# Shaping a minibinder against a C-methyltransferase domain

A phenylalanine on one of the target's helices is the landmark of this site, with other aromatic rings beside it and lysines and arginines nearby. The target is a C-methyltransferase domain-containing protein from the Cyanobacteriota/Melainabacteria group, and the sequence shown may be just one domain of it.

Target: MIKGIKMQYFEEFLKKINFEKQLKKMAKVYKNKKILIYGAGSFYEVLHSNYDLSCLNIIGISDKNKTAGNVQTLYGYPAIKPGDIKKINPDVILVGLPDPIYLIEALKIDYSGIKIAPLVNKDRIEFLREILKI

Starting 77-residue minibinder: SEEEEEELAGMSDKEMRRLMKRRNKKAAKKAKKLKRELEQGGSEGNDNPFVKSLSKKQRKFLIKEVDLFLFYLAMQQ

All structures and outcomes here are computed, and none is confirmed by experiment. Changes always refer to the binder, and each variant is compared with the parent, the best design so far.

At the start, binder helix 3 lies against the landmark, target F13, and reaches target I125 and L128. Binder helix 1 runs past target Y102 and I134.

## L8H/L34Y/F69W/Q76R

L8H/L34Y/F69W/Q76R ranks far lower and has no reliable pose. In the parent, binder F69 on helix 3 sits among target I125, L128, R129 and I134, while binder L8, L34 and Q76 touch target Y102, L132 and D99, respectively. Tryptophan may crowd the space around position 69, but any of these changes could contribute.

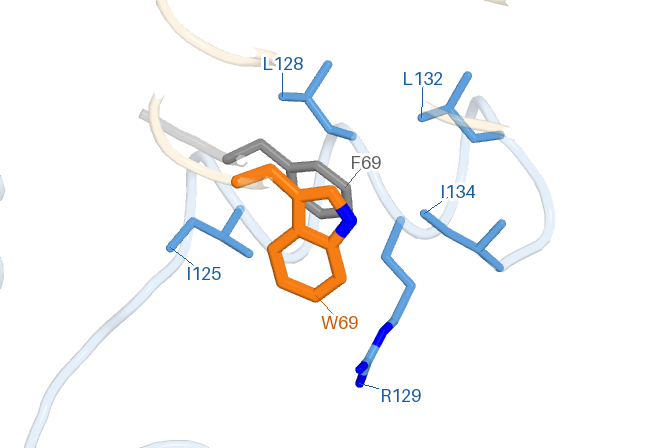
F69W beside target I125, L128, R129, L132 and I134, with the old side chain gray, the new one orange and the target blue. The close-ups each come from a single predicted structure, whose polar contacts are dashed; only those that persist from model to model count as bonds in the text.

## L8V/L19K/K26L

L8V/L19K/K26L ranks higher and becomes the parent. On helix 1, K19 now lies against target Y102 and L26 against target I134, where neither predecessor made lasting contact. Lysine's long aliphatic stem suits an aromatic face, and leucine suits isoleucine. Binder K30 also gains a hydrogen bond to the backbone of target L132. Loop position 8 lets go of target Y102, so helix 1 is the likelier source of the gain.

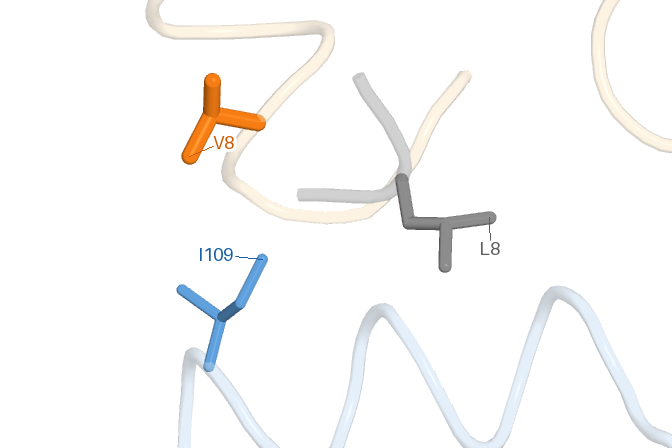
L8V near target I109, with the old binder overlaid on the new pose.

## D13Y/E65Q/F71L/Y72F

With D13Y/E65Q/F71L/Y72F, computed binding goes down. Binder D13 and E65 lose their salt bridges to target K64 and R124. On helix 3, L71 no longer reaches target K16, and F72 keeps the ring's packing but lacks the hydroxyl that bonds to the backbone of target P98. These losses probably add up, and the parent stays.

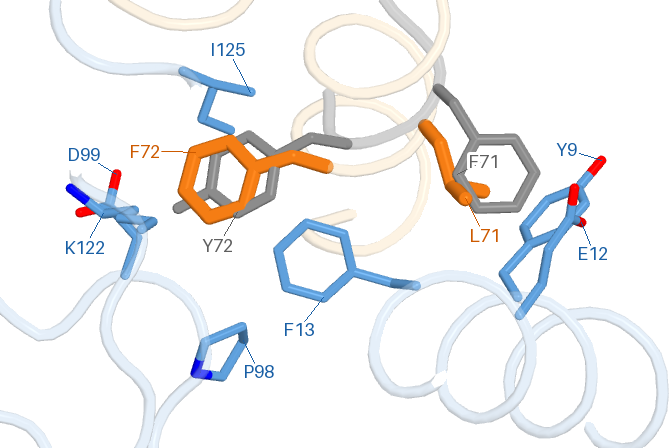
Y72F and F71L with target Y9, F13, P98, K122 and I125.

## N24H/L68D/Y72I

N24H/L68D/Y72I is predicted to be strongly deleterious, and its placement is uncertain. The parent's L68 nestles among target F13, K16, I17, R124 and I125, where aspartate would put a charge against greasy side chains. Isoleucine at 72 removes both ring and hydroxyl. Binder N24 only grazes the target, so the helix 3 changes are the stronger suspects.

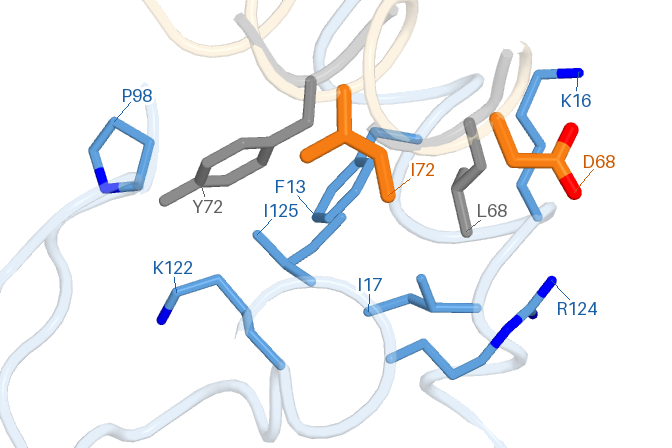
Y72I and L68D, overlaid on the parent's pose, near target F13, I17, P98 and I125.

## V8L/E65Y

The modelled interaction gets weaker with V8L/E65Y. Neither valine nor leucine at 8 holds a lasting contact here. Binder Y65 rests on target R124 and F127 but gives up the salt bridge, and binder L68 and F69 lose touch with target R124 and L132, respectively. Ring packing seems a poor exchange for the charge pair.

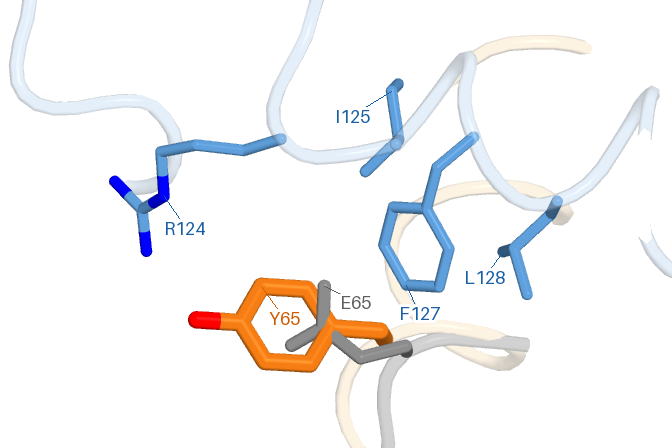
E65Y beside target R124, I125, F127 and L128.

## E65K/Y72E

E65K/Y72E ranks far below the parent. Binder K65 brings a positive charge close to target R124. Binder E72 forms a salt bridge with target K122, but loses the packing on target P98 and D99 and the backbone hydrogen bond. The new charge pair apparently cannot offset the likely repulsion and the missing ring.

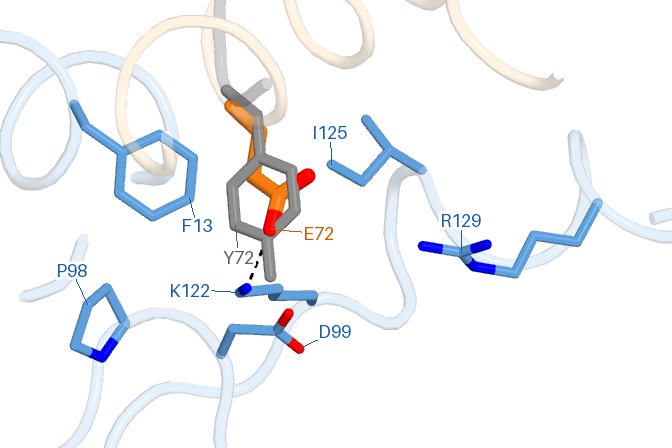
Y72E with target F13, P98, D99, K122 and I125.

## K19R/L34H/E65G/F71Y

Computed binding drops sharply for K19R/L34H/E65G/F71Y, which finds no dependable pose. Glycine removes the acid facing target R124 and may loosen helix 3, while histidine puts a polar ring where leucine meets target L132. The changes at 19 and 71, facing target Y102 and F13, are chemically milder.

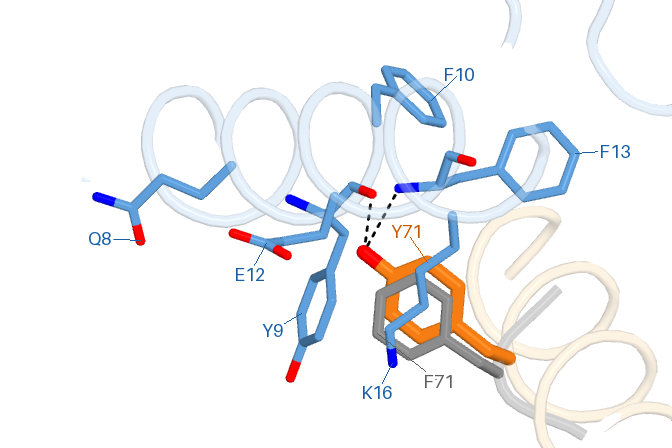
F71Y near target Y9, E12, F13 and K16.

## S12K/R23L/L26A/E65K

S12K/R23L/L26A/E65K also ranks much lower, with no trustworthy pose. The parent's R23 pairs with target D99 and lies along target I101 and Y102; leucine cannot supply that charge. Alanine shortens the side chain meeting target I134, and lysine again replaces the partner of target R124. Binder S12 has no regular contact to lose.

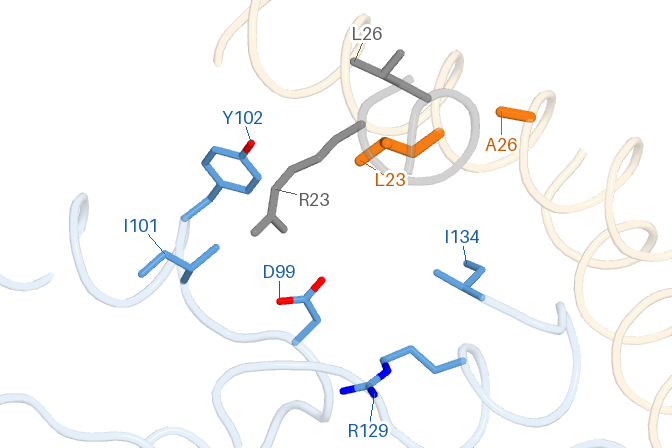
R23L and L26A with target D99, I101, Y102, R129 and I134.

## E65D/F71Y/Q77N

E65D/F71Y/Q77N is predicted to be neutral, so the parent stays. Binder D65 preserves the salt bridge to target R124, Y71 keeps the packing on target Y9, E12, F13 and K16, and terminal N77 only brushes the target. Retaining charge and ring seems sufficient, which suggests F71Y is not the main cause of the earlier drop.

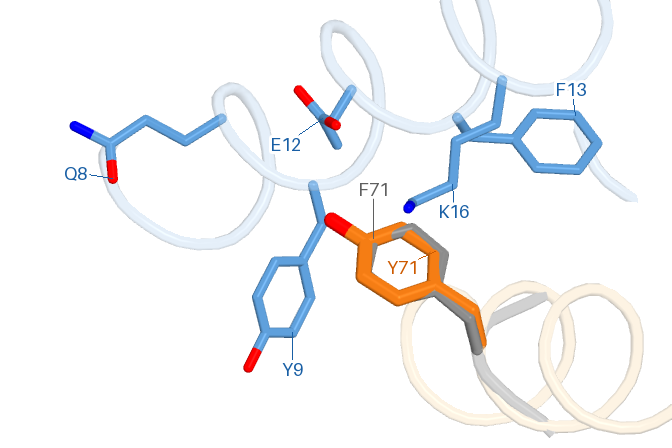
F71Y against target Y9, E12, F13 and K16.

## M20Q/Q76L

The modelled interaction gets stronger with M20Q/Q76L, and both changes are kept. On helix 1, Q20 still touches target Y102, and its amide adds a hydrogen bond to the backbone of target D99. Binder N24 gains hydrogen bonds to target D99 and R129. On helix 3, L76 settles against target P98 and D99, which glutamine only skims. Both the polar network and the closer packing may help.

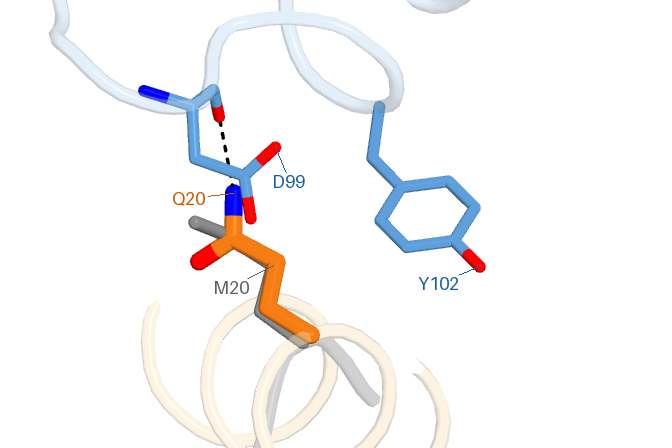
M20Q beside target D99 and Y102.

## E6T/A9G/L68F/A74K

E6T/A9G/L68F/A74K is predicted to be beneficial and becomes the parent. Binder F68 keeps leucine's contacts with target F13, K16 and R124 and extends to target I17 and I125, plausibly filling the hollow better. Binder K74 lies along target Y9, which alanine hardly reaches.

The binder's N-terminal loop also engages: the backbones of T6 and G9 hydrogen-bond to target K64 and D110, and V8 packs against target L103, A106 and L107. Binder F71 loses target K16. No single change can be credited with the gain.

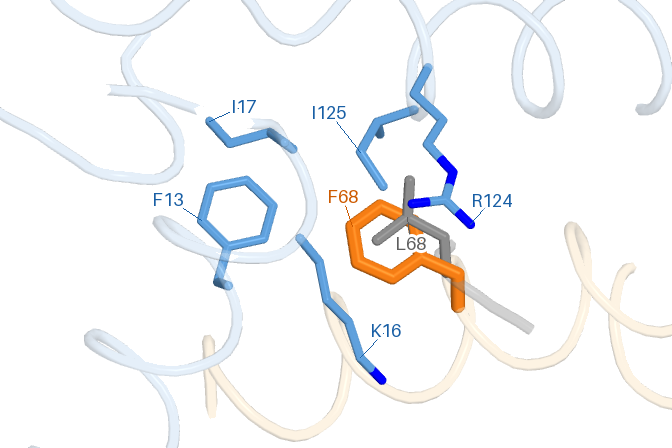
L68F among target F13, K16, I17, R124 and I125.

## D13Q/R23A/F69E/M75G

D13Q/R23A/F69E/M75G ranks far lower, leaving the pose unresolved. Glutamate at 69 would face a largely hydrophobic patch of target I125, L128, L132 and I134. Glycine strips away the methionine covering target Y9, F10 and F13. The salt bridge to target K64 and the long side chain on target Y102 are also removed, so there are many plausible causes.

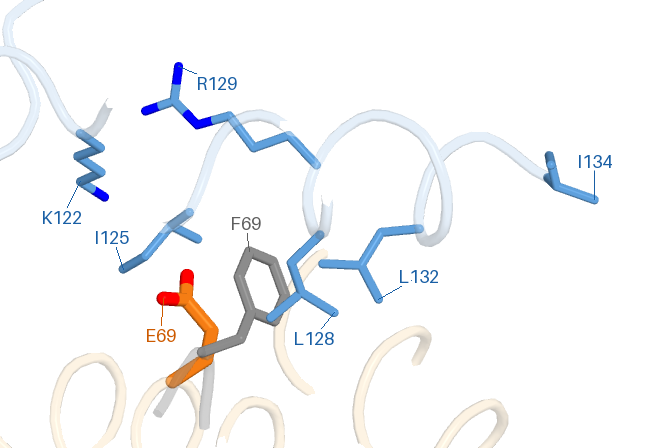
F69E near target I125, L128, R129, L132 and I134.

## R23L/K30D/F68E/F69Y

For R23L/K30D/F68E/F69Y, computed binding falls steeply and no convincing pose emerges. Glutamate replaces the ring lodged beside target F13 and I17, and tyrosine brings a hydroxyl to the patch around target L128. Aspartate cannot donate lysine's hydrogen bond to the backbone of target L132, and leucine at 23 has less reach than arginine. Any of these could matter.

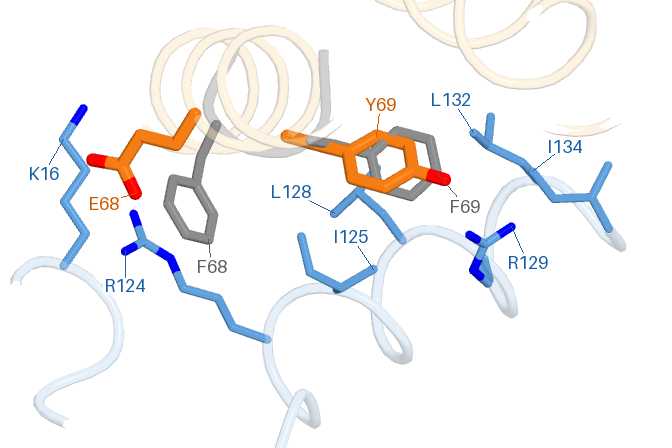
F69Y and F68E, overlaid on the parent's pose, with target K16, R124, I125, L128 and L132.

## V8Y/F71W/K74L/M75H

V8Y/F71W/K74L/M75H makes the modelled interaction much weaker. Binder Y8 leaves target A106 and L107 for target Y38 and K64. Binder L74 loses target Y9, H75 loses target F10 and F13, and the hydrogen bonds from binder N24 disappear. Binder W71 keeps its partners, so the lost packing elsewhere is the more likely explanation.

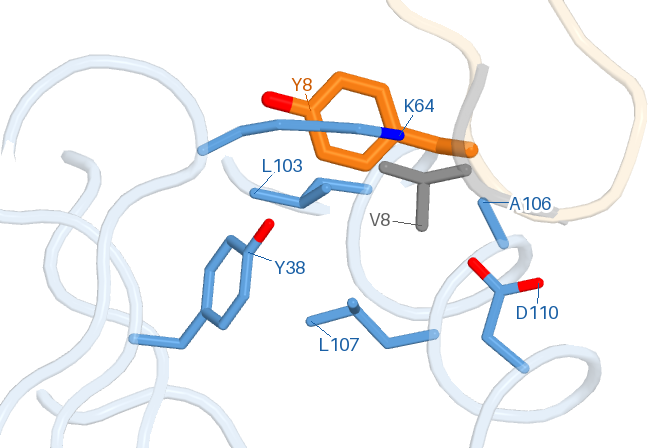
V8Y near target Y38, K64, L103, A106 and L107.

## F71L/L76I

F71L/L76I ranks lower. Binder L71 still touches target Y9 and E12 but falls short of target F13, while I76 retains target P98 and D99. Binder F69 also slips off target I134. The contacts point toward the lost ring at 71, although that change is never tested alone.

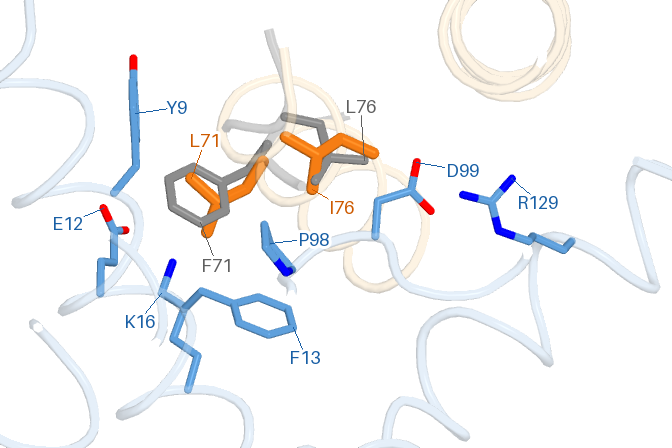
F71L and L76I with target Y9, E12, F13, P98 and D99.

## E3D/K14R/M16I

Computed binding is essentially unchanged by E3D/K14R/M16I, and the parent is retained. Binder positions 3 and 14 make no persistent contact before or after. On helix 1, I16 keeps target L103 but loses target Y102, and binder F69 loses target I134. These contacts appear to cost little here.

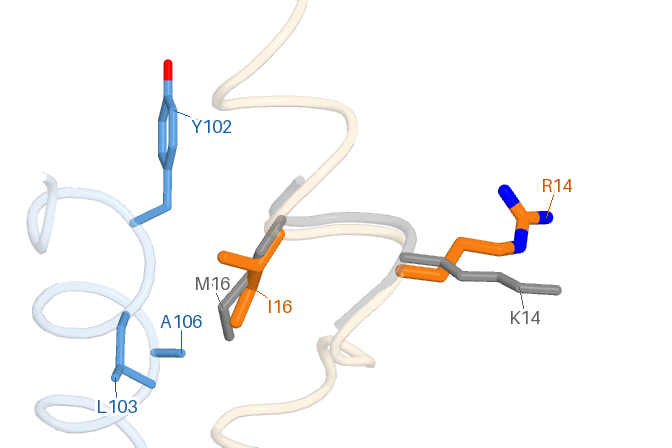
M16I and K14R with target Y102, L103 and A106.

## What the target wants from a binder

The best design combines L8V/L19K/K26L, M20Q/Q76L and E6T/A9G/L68F/A74K. It ranks far above the start, and its interface is predicted with confidence.

Final sequence: SEEEETEVGGMSDKEMRRKQKRRNKLAAKKAKKLKRELEQGGSEGNDNPFVKSLSKKQRKFLIKEVDFFLFYLKMLQ

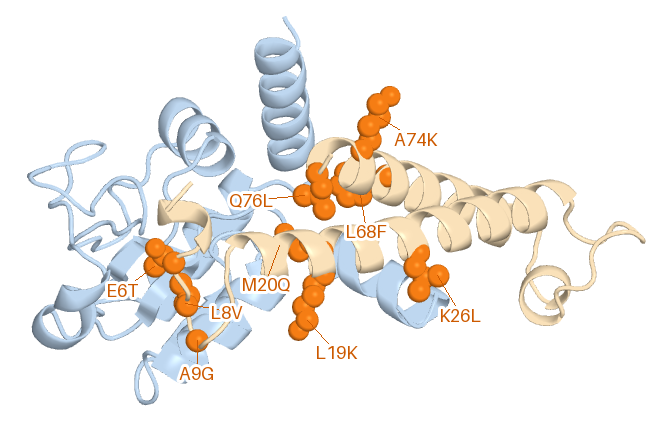
The final complex, with the target pale blue, the binder pale orange and side chains that differ from the start as orange spheres.

The predictions favor a hydrophobic face on binder helix 3. F68, an aromatic ring at 71, Y72 and M75 surround target F13, while F69 covers target I125 and L128. Tyrosine at 72 also bonds to the backbone of target P98, leucine at 76 packs beside it, and an acid at 65, glutamate or aspartate, pairs with target R124.

On helix 1, the favored pattern is long side chains at 19 and 23 over target Y102, amides at 20 and 24 near target D99, and L26 and K30 against target I134 and L132. In the loop, a compact valine at 8 fits against target L103, A106 and L107.

The predictions argue against acids at binder 68, 69 or 72, losing the negative charge at 65, removing the ring at 71, and glycine or histidine at 75. Because every variant combines changes, these preferences remain inferences about individual positions.